# A minibinder against protein TonB

Target, protein TonB from Chromatiaceae: MHAGTTPSKRTESRTEQTGVDRPARPIAGNPPPRYPRRARRQGVEGRVLIRVVVGADGRVGATTLIESSGHRLLDDAALRAVARWRFAPAWQAGRAVAAQLTVPVIFRLESG

Starting binder: MEEEEFFEKLFKKYLKKYRFKIWPFRMKDGVAIMAIHDPNLSEEEHKEVLKLLEKIVDEYLEFLKKKRKQ

Predicted structure:
């Protein structure tokens, strides 16, 4: 009657999780992208979509331009800014792991 | 700060149902907004979030314009 049957003998090994328990997140104090002076002077606005690989050490590895704003100045500004960011790494099963994030960067001018 | 608090309220208003964190950045001459999405979002959910971020930016800029005109 004390059959301590544990039905989990294959559950963990069979379920290969590609997700993470805690996602990577940027640390406080990361600098913002700079609005390029020429883009601001020309009234250029837009959205840049960047795929970012965050290593287990919290540093940015690969960055990929998923969607261009249509303006190289904004694209470059966004890529440069994100590449310098630091993150708290993602965690899975009690250890830091690499993770992929999508980072939109939106440039809009304030009317003066 | 009042501007950052207002932006946070906009984020909660439009993106509350999504599990992710956002770190908006403001520049003196303009607005740059960066968001960190839940890595498990579907393609459809990702597209929806992007549209809502644009709406948040538009409303935030309207708030800033009203403060400066007053």
């Amino acid at each position: 009657m004390h059959a301590g049957t544990t039905p989990s003998k294959r559950t963990e090994s069979r379920t290969e999780q590609t997700g993470v328990d805690r996602p990577a997140r940027p640390i406080a104090g990361n600098p913002p992208p700079r609005y390029p002076r020429r883009a601001r002077r020309q009234g250029v606005e837009g959205r840049v979509l960047i795929r970012v690989v965050v290593g287990a050490d919290g540093r940015v590895g690969a960055t990929t331009l998923i969607e261009s704003s249509g303006h190289r100045l904004l694209d470059d500004a966004a890529l440069r800014a994100v590449a310098r960011w630091r993150f708290a790494p993602a965690w899975q099963a009690g250890r830091a792991v690499a993770a992929q994030l999508t980072v939109p960067v939106i440039f809009r001018l304030e009317s003066g | 700060m009042e501007e950052e608090e207002f932006f946070e309220k906009l984020f909660k208003k439009y993106l509350k149902k999504y599990r992710f964190k956002i770190w908006p950045f403001r520049m003196k001459d303009g607005v740059a907004i960066m968001a960190i999405h839940d890595p498990n979002l579907s393609e459809e959910e990702h597209k929806e979030v992007l549209k809502l971020l644009e709406k948040i930016v538009d409303e935030y800029l309207e708030f800033l314009k009203k403060k400066r005109k007053q």

The structures, and every call on whether a swap helped, hurt or left binding alone, came from computation rather than measurement.

## The binder's second helix and the loop at position 23

The first variant, p.His46Asn, replaced a histidine in the binder's second helix that rested against target Thr102. The swap gave a weaker predicted binder. Asn46 made no lasting contact, probably because the smaller amide could not cover the threonine as the ring had.

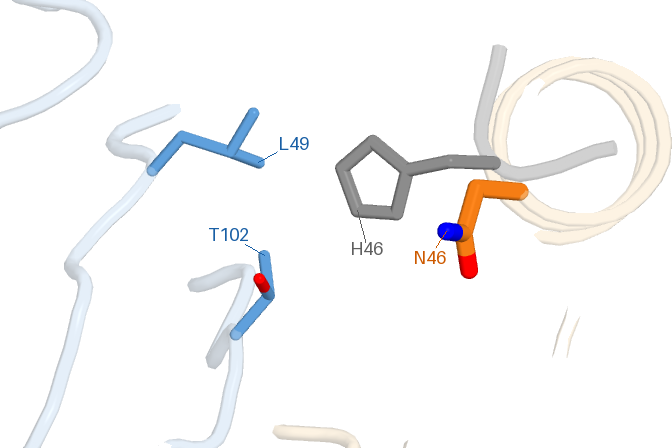
p.His46Asn near target Leu49 and Thr102, with the old side chain gray, the new one orange and target residues blue. Throughout, dashed lines are the polar contacts of just the one model drawn; the text goes by what most predictions agree on, which may be fewer bonds.

A turn further along, p.Leu50Gln replaced a leucine lying against target Arg47, Leu49 and Pro104. The computed verdict was detrimental. Gln50 hydrogen-bonded to Arg47 but gave up the packing, which suggested that a polar bond was poor payment for nonpolar cover on this patch.

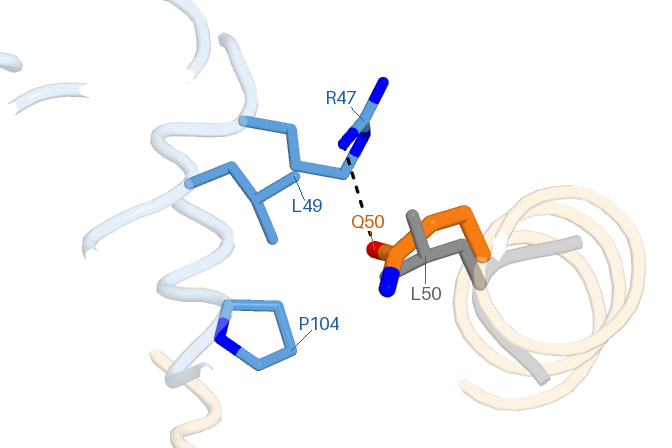
p.Leu50Gln with target Arg47, Leu49 and Pro104.

Near the end of the helix, p.Arg68Gln changed an arginine that formed a salt bridge with target Glu110. There was reason to expect neither stronger nor weaker binding. Gln68 had no stable partner, so the bridge seemed dispensable, as exposed ion pairs often are.

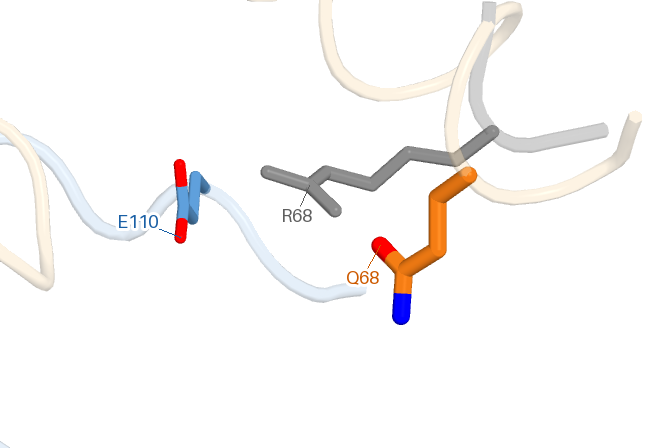
p.Arg68Gln with target Glu110.

In p.Asp58Asn, the original aspartate only grazed target Arg108. This binder was predicted to grip the target worse. Asn58 grazed it too, so contacts did not explain the drop, though losing a negative charge near an arginine may have mattered.

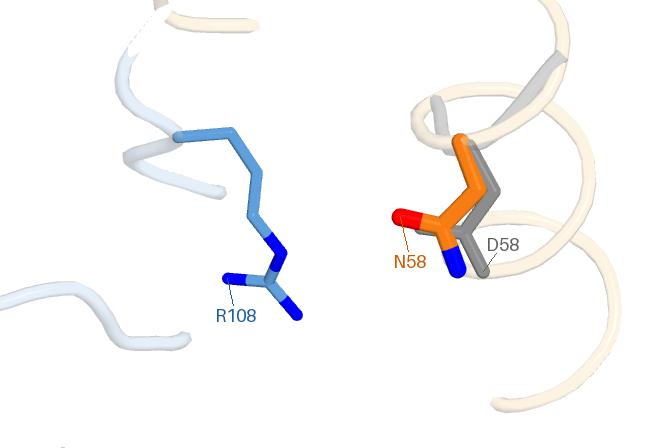
p.Asp58Asn with target Arg108.

The loop swap p.Trp23Phe replaced a tryptophan leaning on target Arg25 and Pro26. The variant ended up, in the prediction, binding much like the running best, still the starting design. Phe23 kept Pro26 and traded Arg25 for target Trp85, so either aromatic ring apparently served.

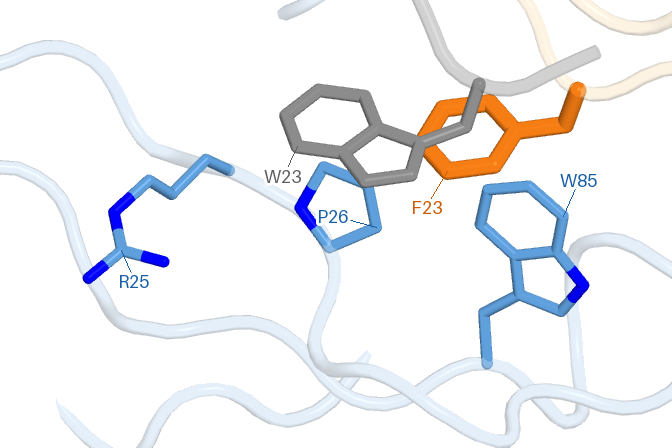
p.Trp23Phe with target Arg25, Pro26 and Trp85.

## The paired strand and the helix beside it

In the binder's second strand, p.Ile33Phe changed a residue whose backbone was hydrogen-bonded to that of target Ile106. The computed verdict was unfavorable. Phe33 kept the pairing and added side-chain contact with Ile106, but binder Leu50 lost touch with target Arg47. The ring may have crowded the neighboring helix.

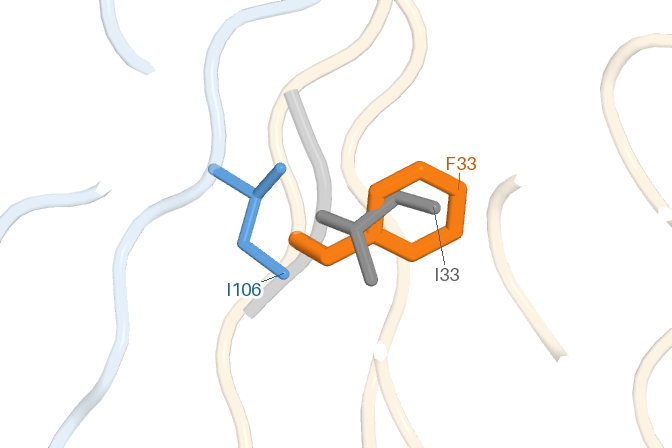
p.Ile33Phe with target Ile106.

Back on that helix, p.Glu54Trp replaced a glutamate salt-bridged to target Arg47 and Arg108. Binding was expected to weaken. Trp54 spread over target Gly46, Arg47, Ile106 and Arg108, but that surface apparently could not make up for a carboxylate between the arginines.

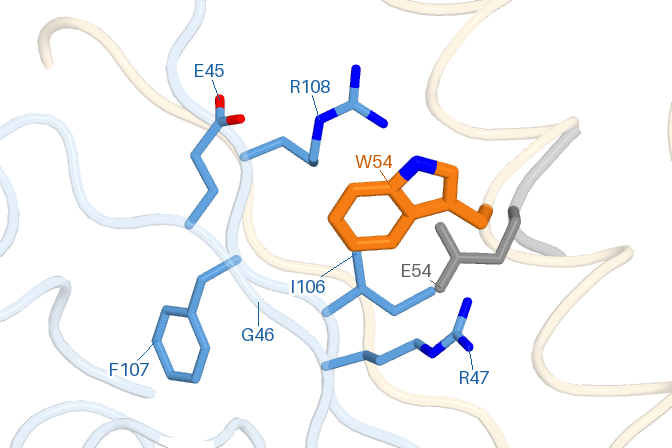
p.Glu54Trp with target Glu45, Gly46, Arg47, Ile106, Phe107 and Arg108.

The swap p.Val31Ser altered a strand residue paired, backbone to backbone, with target Arg108. The modelled grip was worse. Ser31 lost that bond and only brushed target Ile106, Phe107 and Arg108. Valine favors extended backbone more than serine does, so the strand may have frayed.

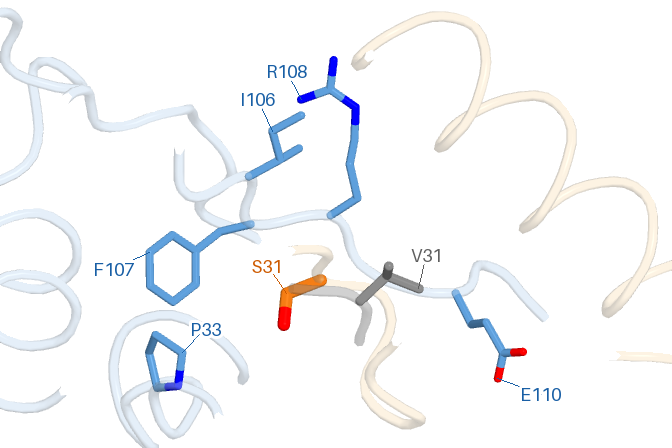
p.Val31Ser with target Pro33, Ile106, Phe107, Arg108 and Glu110.

Next came p.Ile33Thr, again at the isoleucine paired with target Ile106. It yielded a stronger predicted binder and became the running best. The pose shifted: Thr33 now sat against target Pro33, Trp85 and Val105, where binder Met34 had been, and binder Gly30 took over Val31's backbone bond to target Arg108. Binder Trp23 also gained a hydrogen bond to the backbone of target Ala24, while binder Met27 left target Arg34 and Tyr35.

I read this as the strand slipping by one residue. Threonine, small and still strand-friendly, may have suited the new register, with the gain coming from the whole rearrangement.

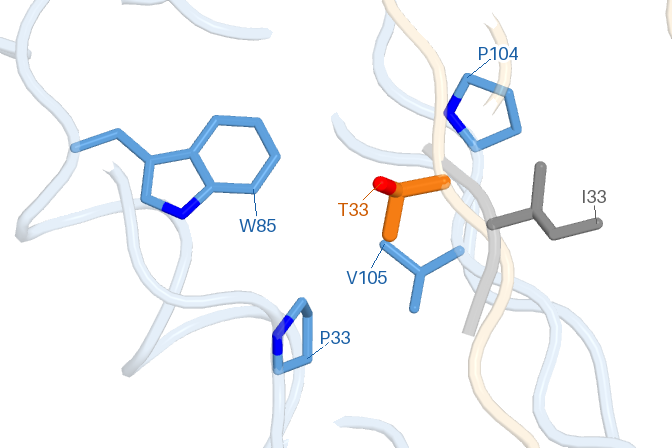
p.Ile33Thr with target Pro33, Trp85, Pro104 and Val105.

On that background, p.Asp58Glu lengthened an aspartate that now formed a salt bridge with target Arg108. The computed verdict was strongly detrimental. Glu58 found no steady partner, the pose moved, and binder Trp23 lost its hold on target Pro23, Ala24 and Arg25. Since asparagine had also fared worse, the position seemed to need both aspartate's charge and its short reach.

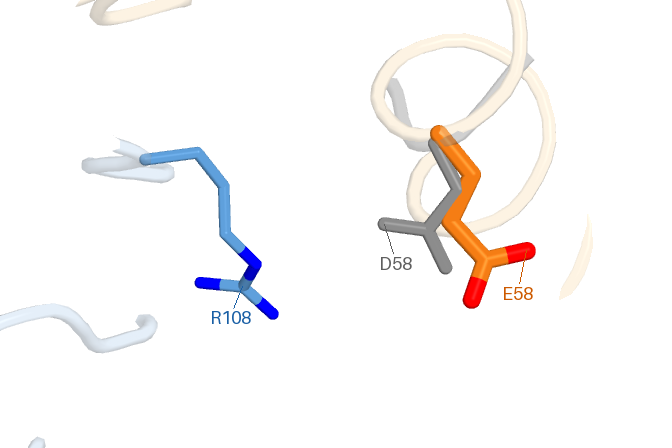
p.Asp58Glu with target Arg108.

## The loop after the strand and its neighbors

The swap p.Ala35Ile enlarged a binder loop residue that touched only target Pro26. There was reason to expect stronger binding, and this variant, carrying Thr33 as well, became the running best. Ile35 kept Pro26 and reached target Trp85, Phe87 and Leu101, although binder His37 let go of Leu101. The branched side chain probably filled a hydrophobic hollow that alanine had left mostly empty.

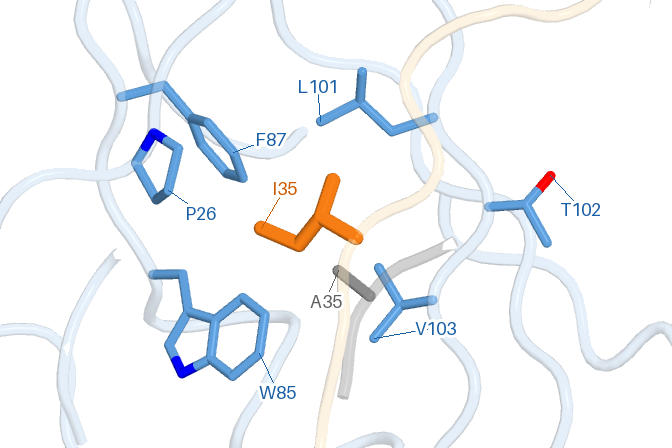
p.Ala35Ile with target Pro26, Trp85, Phe87, Leu101, Thr102 and Val103.

With p.Leu50Ala, the leucine over target Arg47, Leu49 and Pro104 was cut to a methyl group. The predicted grip was worse. Ala50 still met Arg47 and Leu49 but no longer Pro104, and the pose shifted. Being nonpolar was apparently not enough without the bulk to span the patch.

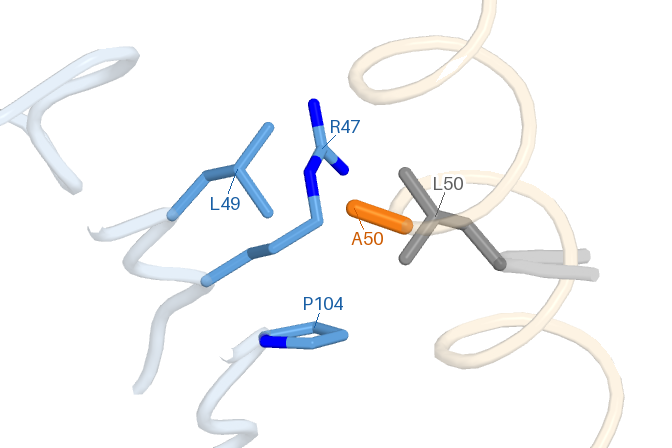
p.Leu50Ala with target Arg47, Leu49 and Pro104.

In the strand, p.Ala32Ile replaced the alanine that now paired with the backbone of target Ile106. The result was a far weaker predicted binder. Ile32 kept the pairing and pressed against Ile106, but the pose changed: binder Leu53 lost that same residue, and binder Leu50 lost target Pro104. As with Phe33 in the earlier register, bulk opposite Ile106 seemed to displace the helix.

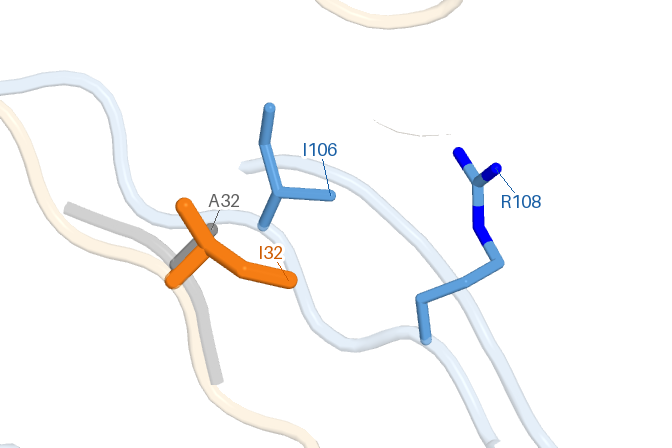
p.Ala32Ile with target Ile106 and Arg108.

The loop swap p.Ile36Ser changed a residue that both lay against target Thr102 and hydrogen-bonded to it through the backbone. The computed verdict was a large loss. Ser36 kept the bond but not the packing, which implied that the side chain mattered, perhaps partly by shielding that bond from water.

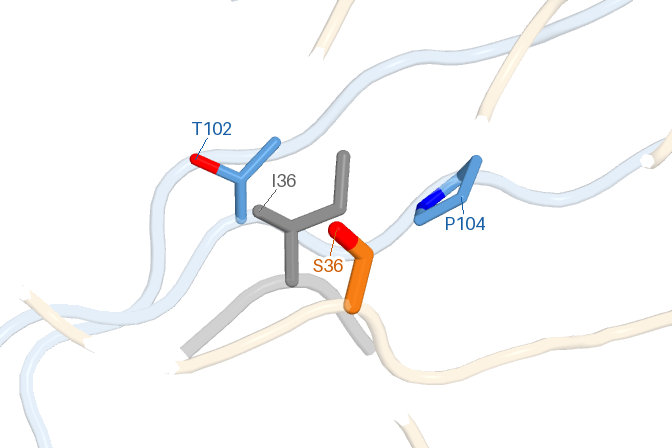
p.Ile36Ser with target Thr102 and Pro104.

Then p.Leu50Met revisited the leucine covering target Arg47, Leu49 and Pro104. Binding was expected to stay about the same, and leucine was kept. Met50 gave up Leu49 but held Arg47 and Pro104. Set beside glutamine and alanine, this pointed to a need for a sizeable nonpolar side chain that reached the proline.

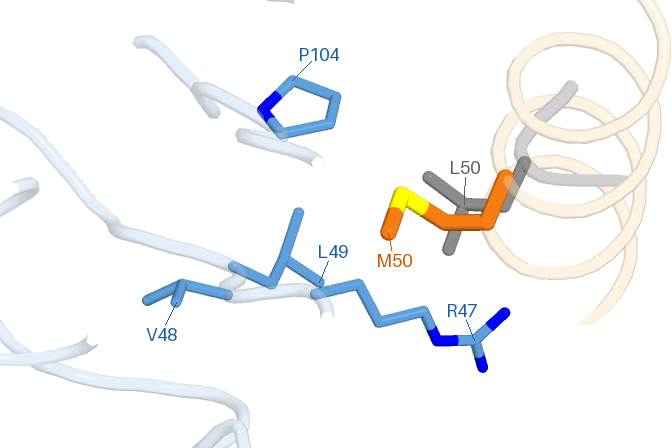
p.Leu50Met with target Arg47, Val48, Leu49 and Pro104.

In p.Met34Leu, the original methionine lay on target Pro104 and shared a backbone hydrogen bond with it. The modelled grip was about the same, and methionine stayed. Leu34 kept the packing without the bond, so similar hydrophobic bulk appeared sufficient.

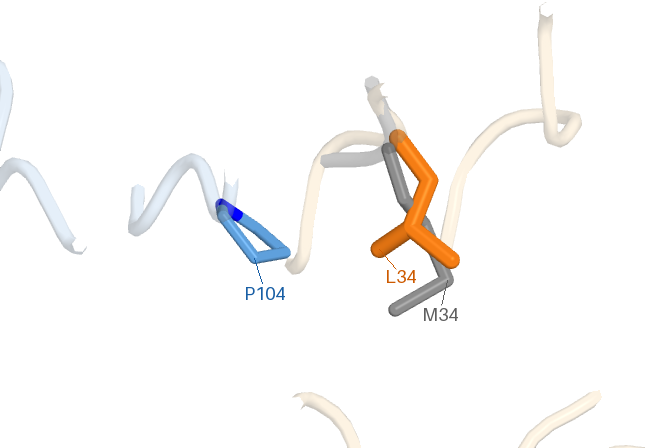
p.Met34Leu with target Pro104.

The swap p.Glu54Gly removed a helix side chain that now bridged to target Arg47 and lay against target Ile106. It left a weaker predicted binder. Gly54 made only glancing contact with target Arg47, Ile106 and Arg108. Glycine may have loosened the helix, but the lost salt bridge was the feature shared with the tryptophan variant.

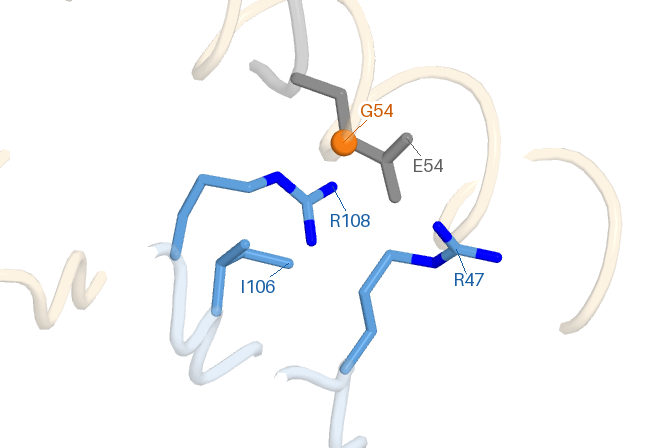
p.Glu54Gly with target Arg47, Ile106 and Arg108.

## The whole interface

The overall best was p.Ile33Thr + p.Ala35Ile, with a confidently modelled interface and far better predicted binding than the starting design.

Its sequence: MEEEEFFEKLFKKYLKKYRFKIWPFRMKDGVATMIIHDPNLSEEEHKEVLKLLEKIVDEYLEFLKKKRKQ

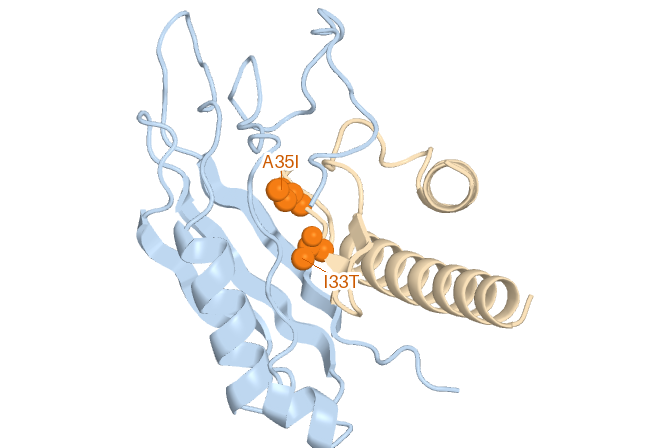
The final complex, with the target pale blue, the binder pale orange and the side chains that differ from the start as orange spheres.

The predictions favored a binder that paired along the target backbone from Thr102 to Arg108, through binder Gly30, Ala32, Met34 and Ile36. Between those anchors, they favored threonine at binder position 33, against target Pro33, Trp85 and Val105, and a branched hydrophobe at 35, among target Pro26, Trp85, Phe87 and Leu101. Binder position 32 did best small, 36 needed nonpolar bulk over target Thr102, and 34 accepted methionine or leucine.

On the binder's helix, they favored leucine or methionine at 50, reaching target Pro104, with Glu54 facing target Arg47 and Asp58 facing target Arg108. Either aromatic tried at binder position 23 served, and binder Arg68 looked optional.

The changes to avoid, by these predictions, were added bulk opposite target Ile106, small or polar replacements for binder Val31, Ile36, His46 and Leu50, loss of either helix carboxylate, and lengthening of Asp58. Extra contact at a swapped residue was no guarantee of better predicted binding when it cost a salt bridge or a neighbor's packing.